# A minibinder against a Synechococcus DjlA domain protein

The target was a co-chaperone DjlA N-terminal domain-containing protein from Synechococcus.

Target sequence: MDLKTAFAAVGHCAVWSDLDVSDVERNAFFEELSARHPYNTMGEAEWTALTDQLWDRHRKDGREAMLAEATTALSPGQQLTAFAVACKIVASDNQVNHDEINFLIRLAEINGLNILESRTILSVMQILCQDALA

Starting binder: MLISEEEIKYGKELMEEYKKQPSEKIKHDLLRVYVIFHYDERADGNNEESLKILKKFRDEMREVLKNS

Predicted complex (target, then binder):
């Protein structure tokens, strides 16, 4: 799995972690990736290839095996960035359900992410979902 | 159906606006809609008639993007 596919696989698996995938999350998947290098240099052909690879691995191996392969390809710093981006994507409508939170916790644990850093990212995500006068 | 009639209408509007007045902003938005249509095609929850409409539109957006 190349690095572009591995990084995107984390967000992909977070978005499709439950049966109730929102329009906002699907749009956020594209926008959050395309805001950063190398995705911001990608045109139609590269995006088509990326999405095909994500679905091919998802259908062949399932989400857990796909994530394990992605984690092996990514450095510890890249894994943490991918985790933070996945959190941003699933929290994009300021609503995060229990299935998404549980998936993100399991992702952090399975991939051996630094506990303090991953818990901090989750806490900030939940704070950012609060209403202004909550 | 994952992709709504409103999203299809939006994609049509973006293609027409891009043809009239190309810009990087419209190109980015059209690329996003194309990618989401292509991405969602493989997901569960689409019926055959919805997939036929989606594929036709995705292919139209792809042709516009290829020529830009």
């Amino acid at each position: 799995m190349d690095l572009k596919t591995a990084f995107a696989a984390v967000g992909h698996c977070a978005v499709w972690s439950d049966l109730d995938v929102s329009d906002v999350e699907r749009n956020a998947f594209f926008e959050e990736l395309s805001a950063r290098h190398p995705y911001n240099t990608m045109g139609e052909a590269e995006w088509t290839a990326l999405t095909d690879q994500l679905w091919d691995r998802h259908r062949k191996d399932g989400r857990e095996a796909m994530l394990a392969e992605a984690t092996t390809a990514l450095s510890p710093g890249q894994q943490l960035t991918a985790f933070a981006v996945a959190c941003k994507i699933v929290a994009s409508d300021n609503q995060v359900n229990h299935d998404e939170i549980n998936f993100l916790i399991r992702l952090a644990e399975i991939n051996g992410l630094n506990i303090l850093e991953s818990r901090t990212i989750l806490s900030v995500m939940q704070i950012l979902c609060q209403d202004a006068l909550a | 159906m994952l992709i709504s009639e409103e999203e299809i209408k939006y994609g049509k509007e973006l293609m027409e606006e891009y043809k009239k007045q190309p810009s990087e902003k419209i190109k980015h938005d059209l690329l996003r809609v194309y990618v989401i249509f292509h991405y969602d095609e493989r997901a569960d929850g689409n019926n055959e008639e919805s997939l036929k409409i989606l594929k036709k539109f995705r292919d139209e957006m792809r042709e516009v993007l290829k020529n830009s």

All structures and binding outcomes here were predicted, not measured.

## The binder's second helix and N-terminal loop

With the starting binder as the template, swapping leucine 31 to phenylalanine, aspartate 40 to arginine and leucine 65 to isoleucine gave a much weaker predicted binder. Binder Asp40 had formed a salt bridge with target Arg26, and arginine set two positive charges together there, a plausible penalty. The new phenylalanine also lost target Glu44 and Trp47, and the isoleucine lost Glu44.

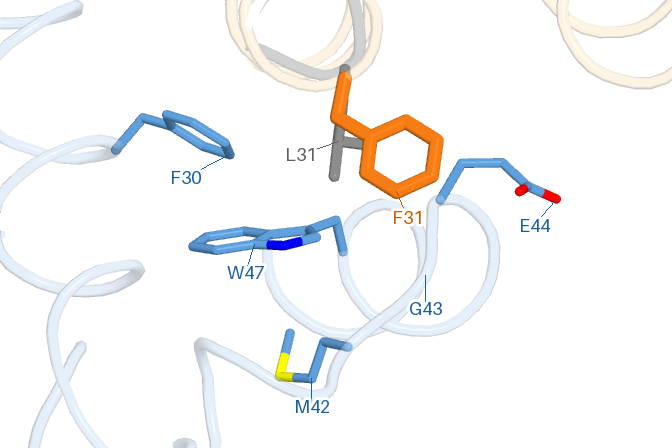
Leucine 31 to phenylalanine near target Phe30, Gly43, Glu44 and Trp47, with the old side chain gray, the new one orange and target residues blue. These views use one predicted model apiece and draw its polar contacts as dashes; a bond that most other predictions lack is treated as absent in the text.

According to the prediction, the variant with leucine 31 to valine, valine 35 to tyrosine and histidine 38 to tyrosine bound far worse than the template. Binder Val31 no longer reached target Glu44, while both tyrosines added contacts. The larger ring at 35 may have crowded target Phe30 and Trp47, though no swap was tested alone.

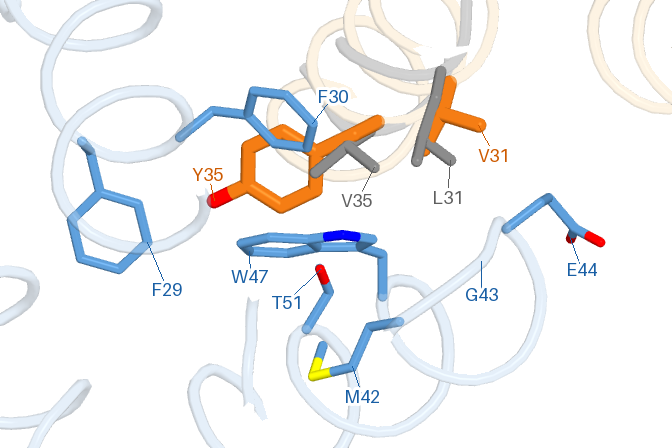
Leucine 31 to valine and valine 35 to tyrosine, near target Phe29, Phe30, Glu44 and Trp47.

For leucine 2 to tyrosine, the predicted binding outlook was negative. Both versions of this loop residue hydrogen-bonded to target Arg26 through the backbone, so the contacts did not explain the decline.

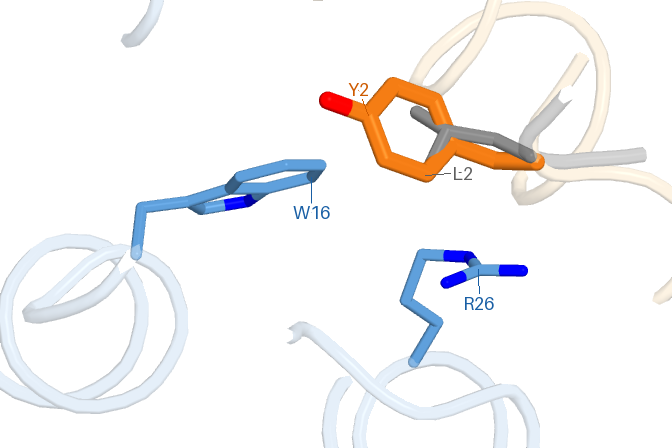
Leucine 2 to tyrosine, near target Trp16 and Arg26.

With isoleucine 36 to threonine, tyrosine 39 to phenylalanine and aspartate 40 to glutamate, computed binding strength shrank sharply. Binder Glu40 preserved the salt bridge, but Thr36 only grazed target Arg26 and Asn27. Lacking a hydroxyl, binder Phe39 lost the hydrogen bond to target His12, along with packing against Thr51 and Trp55, which may have loosened a central anchor.

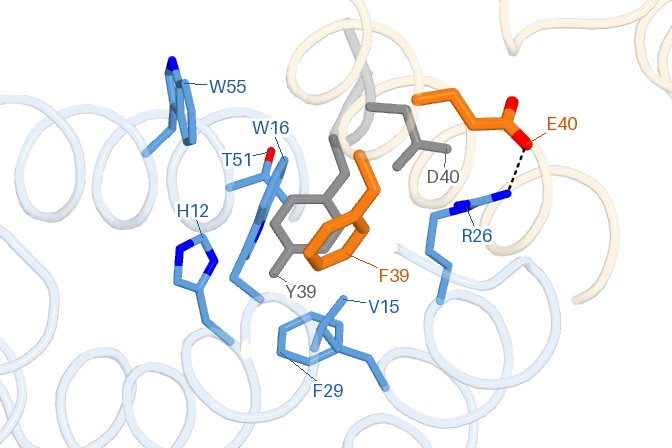
Tyrosine 39 to phenylalanine and aspartate 40 to glutamate, near target His12, Trp16, Arg26 and Trp55.

## Target Glu44 and the surrounding contacts

The tyrosine 34 to histidine variant seemingly had a far lower predicted affinity than the template. Histidine stayed against target Glu44 and traded a hydrogen bond to target Thr48 for one to Glu44, while binder Lys66 lost its contact. A smaller, more polar ring perhaps covered this surface less well.

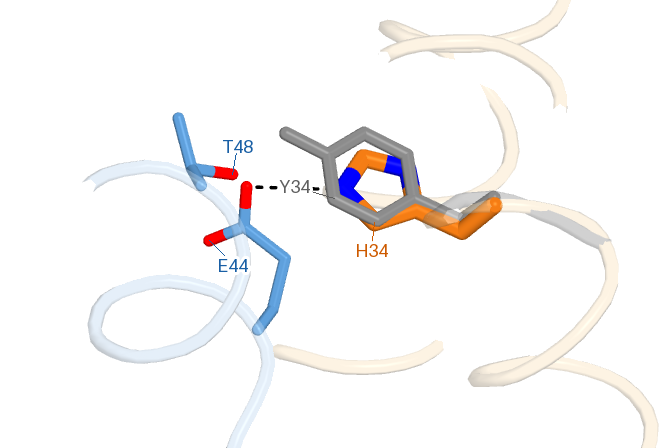
Tyrosine 34 to histidine, near target Glu44 and Thr48.

After swapping leucine 2 to aspartate, modelled engagement of the target stayed about the same. The backbone hydrogen bond to target Arg26 disappeared, suggesting that it was dispensable.

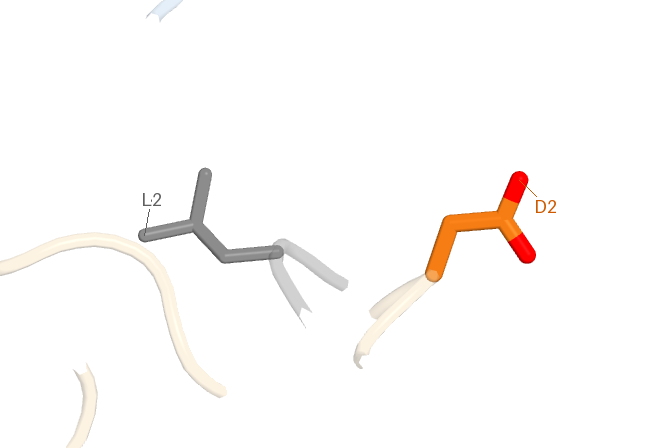
Leucine 2 to aspartate, with the old binder laid onto the new pose and no target residue close enough to draw.

As a variant of the template, lysine 66 to glutamine was a weaker predicted binder. The lysine, on the binder's third helix, had rested against target Glu44, which the shorter, neutral glutamine hardly reached. Losing positive charge near that acid may have outweighed a new hydrogen bond to it from binder Tyr34.

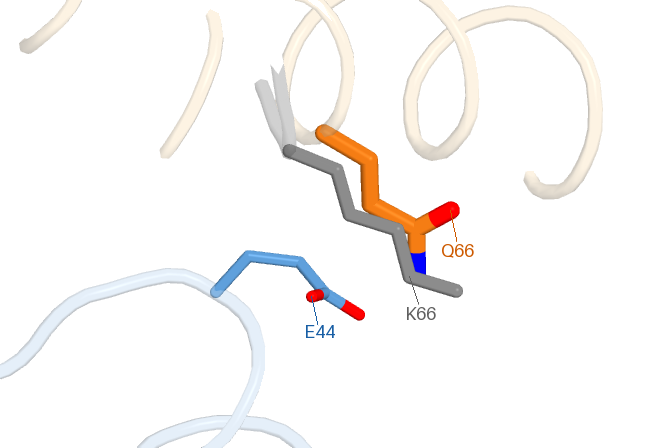
Lysine 66 to glutamine, near target Glu44.

The variant with tyrosine 34 to phenylalanine, valine 35 to alanine and histidine 38 to arginine was predicted to bind better, and became the template. Binder Arg38 replaced a hydrogen bond to target Asp52 with a salt bridge, and Ala35 still packed against target Phe30 and Trp47. Binder Phe34 kept target Glu44 but gave up the Thr48 hydrogen bond, which therefore seemed inessential. Charge pairing and a closer fit may both have helped, but the swaps could not be credited separately.

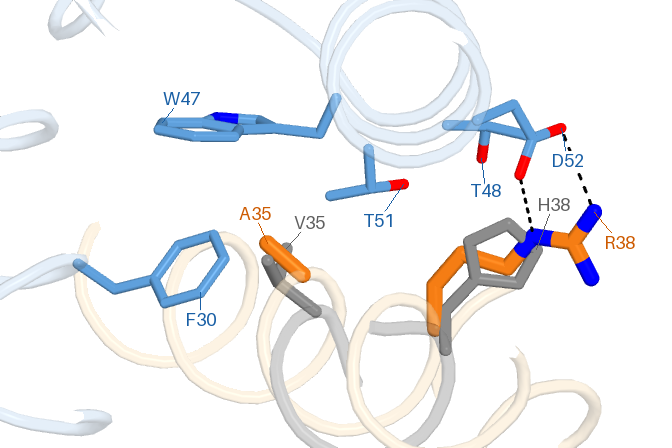
Valine 35 to alanine and histidine 38 to arginine, near target Phe30, Trp47 and Asp52.

For leucine 31 to alanine, alanine 35 to valine and alanine 43 to lysine, the predicted outlook was strongly negative. No reliable bound arrangement emerged. Valine had been accommodated at 35 before, so suspicion fell more on shortening binder Leu31, which had touched target Trp47, or on placing a long, charged lysine against target Trp16 and Trp55.

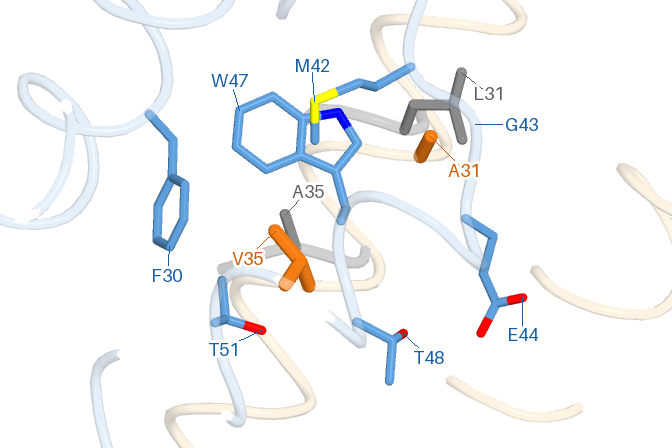
Alanine 35 to valine and leucine 31 to alanine, near target Phe30, Glu44 and Trp47.

## The charged borders

With glutamate 7 to asparagine, in the binder's first helix, computed binding strength held roughly steady. Asparagine kept a hydrogen bond to target Asn27 but shed both a salt bridge to Arg26 and a repulsion from Asp23, effects that may have cancelled.

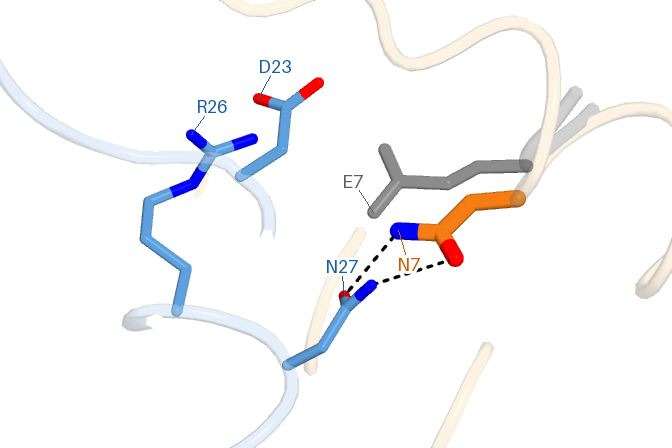
Glutamate 7 to asparagine, near target Asp23, Arg26 and Asn27.

Predicted affinity for the variant with arginine 38 to tyrosine, tyrosine 39 to phenylalanine and arginine 42 to glutamate was much lower than the template's. The pose shifted, and the salt bridges to target Asp52 and Asp56 vanished, as did the hydrogen bonds to His12 and Trp16. Binder Glu42 paired with target Arg59 but sat near Asp52, probably a poor exchange on this acidic patch.

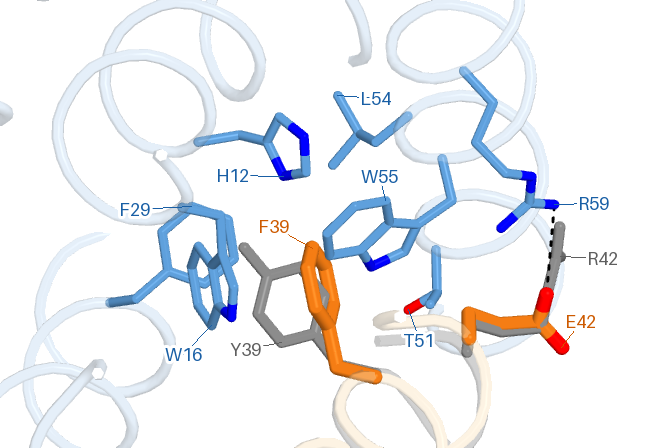
Tyrosine 39 to phenylalanine and arginine 42 to glutamate, near target His12, Trp16, Trp55 and Arg59.

After arginine 32 to glutamine, phenylalanine 34 to leucine and aspartate 44 to asparagine, modelled engagement waned. Binder Gln32 left target Phe30 and Glu31, and neutral Asn44 lost the salt bridge to target Arg59. Either loss could have mattered, while binder Leu34 still met target Glu44.

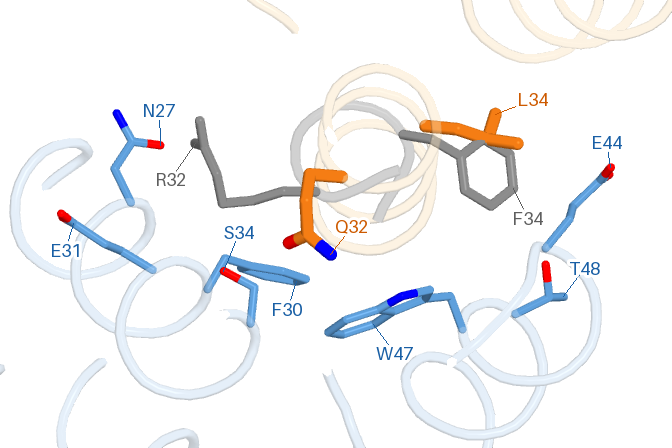
Arginine 32 to glutamine and phenylalanine 34 to leucine, near target Phe30, Glu31, Ser34 and Glu44.

Swapping isoleucine 3 to glutamine, phenylalanine 34 to leucine and arginine 38 to asparagine produced a much weaker predicted binder. Binder Ile3 had only brushed target Arg26, and Leu34 again retained target Glu44. The clearest change was at binder Asn38, which hydrogen-bonded to target Thr48 instead of pairing with Asp52, consistent with a preference for positive charge there.

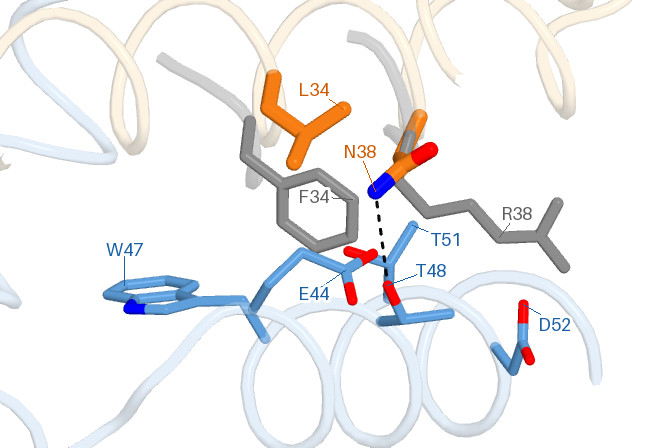
Arginine 38 to asparagine and phenylalanine 34 to leucine, near target Glu44, Thr48 and Asp52.

## The target's aromatic surface and its rim

According to the prediction, the isoleucine 36 to leucine variant bound much like the template. Leucine kept target Phe30 and exchanged Asn27 for Arg26, so either hydrophobic shape appeared to fit.

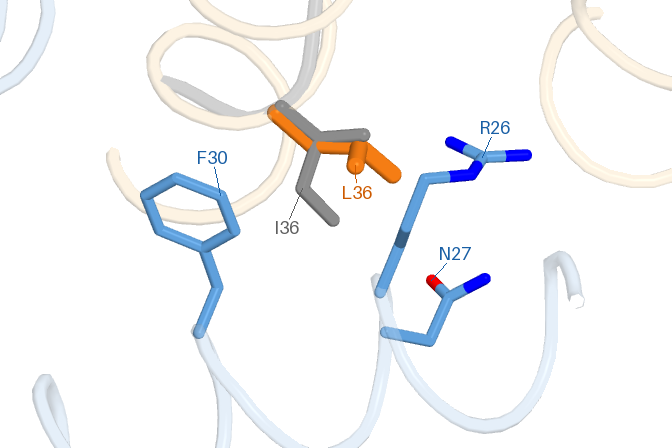
Isoleucine 36 to leucine, near target Arg26, Asn27 and Phe30.

For arginine 32 to serine, tyrosine 39 to arginine and leucine 65 to isoleucine, the computed outlook was strongly negative. The complex could not be modelled with confidence. Binder Tyr39 had lain among target His12, Phe29, Phe30 and Trp55, a largely aromatic pocket probably ill suited to a buried charge. Serine also removed most of the side chain that had covered target Phe30 and Glu31.

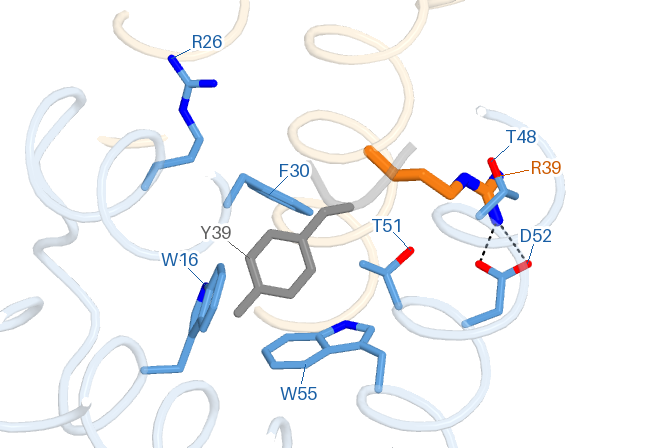
Tyrosine 39 to arginine, near target Trp16, Arg26, Phe30 and Trp55.

With histidine 28 to methionine, alanine 43 to leucine and aspartate 44 to asparagine, predicted binding strength fell. Binder Met28 touched target Asn40 but lost a hydrogen bond to the backbone of Ser34, and binder Leu43 met the same tryptophans as alanine had. The salt bridge to target Arg59 again disappeared, one possible contributor.

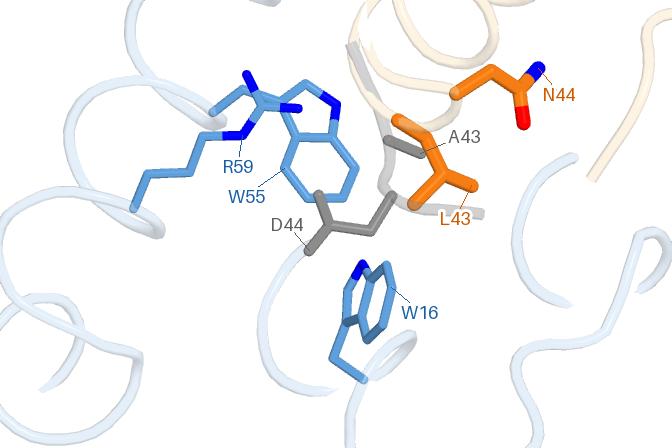
Alanine 43 to leucine and aspartate 44 to asparagine, near target Trp16, Trp55 and Arg59.

The methionine 1 to glycine variant seemingly had a higher predicted affinity, and became the template. Glycine gave up a contact with target Val21, and binder Glu7 lost its contacts too. Meanwhile, binder Ala43 gained a backbone hydrogen bond to target Arg59, and binder Arg58 and Met61 reached target Glu44. Releasing the terminus may have let the binder settle differently, though similar contacts had appeared in less favored variants.

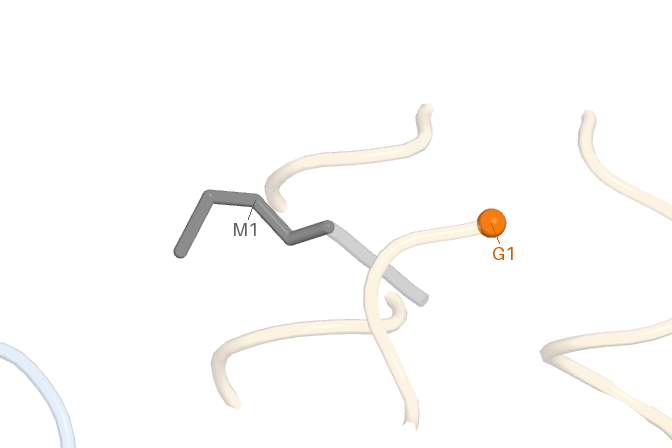
Methionine 1 to glycine, with the old binder laid onto the new pose and no target residue close enough to draw.

After arginine 32 to tyrosine, alanine 35 to proline and arginine 58 to glutamate, modelled engagement dropped steeply. No dependable pose was found. Proline could have distorted the helix facing target Phe30 and Trp47, glutamate brought like charge toward target Glu44, and tyrosine removed a positive charge beside target Glu31.

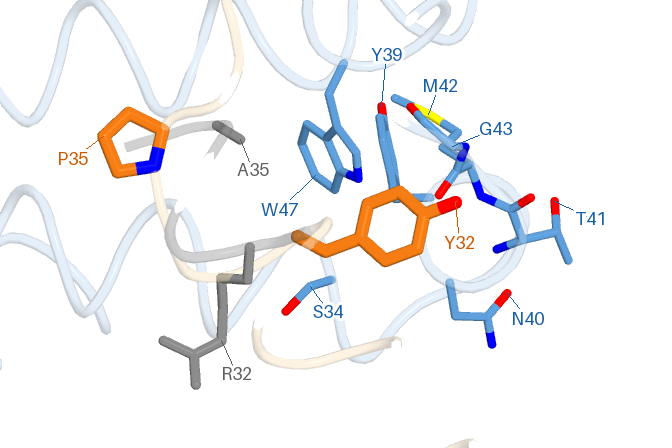
Arginine 32 to tyrosine and alanine 35 to proline, laid onto the earlier design's pose near target Ser34, Asn40 and Trp47.

As a variant of the template, arginine 42 to lysine was an about equally effective predicted binder. Lysine lost the salt bridge to target Asp52 but kept the one to Asp56 and the packing against Trp55, suggesting that either long, positive side chain sufficed.

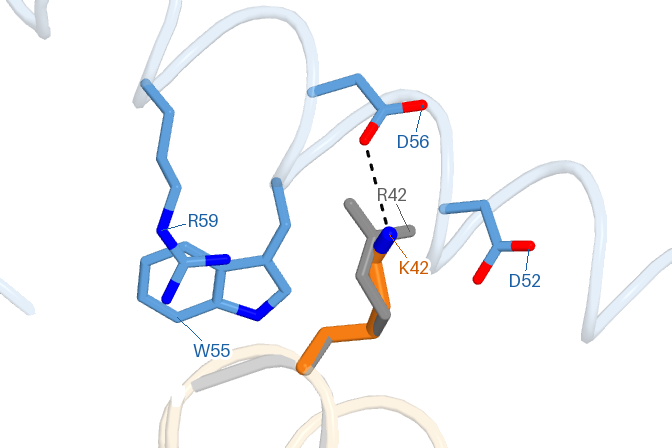
Arginine 42 to lysine, near target Asp52, Trp55, Asp56 and Arg59.

## The complete interface

The best predicted design carried methionine 1 to glycine, tyrosine 34 to phenylalanine, valine 35 to alanine and histidine 38 to arginine.

Final binder: GLISEEEIKYGKELMEEYKKQPSEKIKHDLLRVFAIFRYDERADGNNEESLKILKKFRDEMREVLKNS

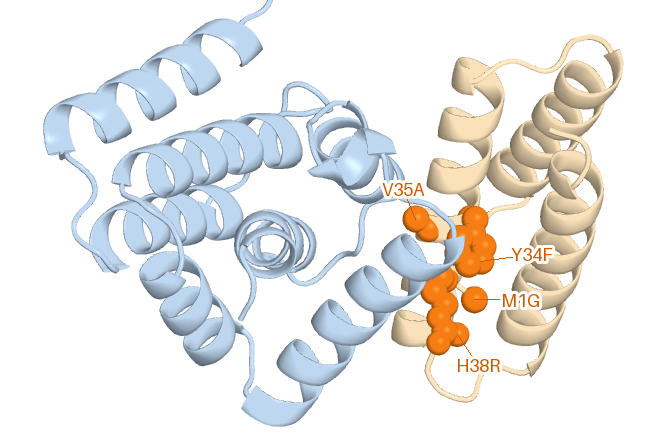
The final complex, with the target pale blue, the binder pale orange and side chains differing from the start as orange spheres.

The binder's second helix carried most of the interface. There the predictions favored tyrosine at 39 for the pocket by target His12 and Trp16, alanine at 35 against target Phe30 and Trp47, and alanine at 43 against target Trp55. Leucine at 31, phenylalanine at 34 and isoleucine or leucine at 36 completed the packing, and glycine was preferred at the N-terminus.

Around this core they favored complementary charge: arginine at binder position 38 for target Asp52, arginine or lysine at 42 for Asp56, aspartate at 40 for Arg26, and basic residues near target Glu31 and Glu44. They disfavored histidine at 34, tyrosine at 2 and glutamine at 66. Reversed charges, loss of the Tyr39 hydroxyl, and bulk or proline at 35 also appeared best avoided, although that evidence came only from combined swaps.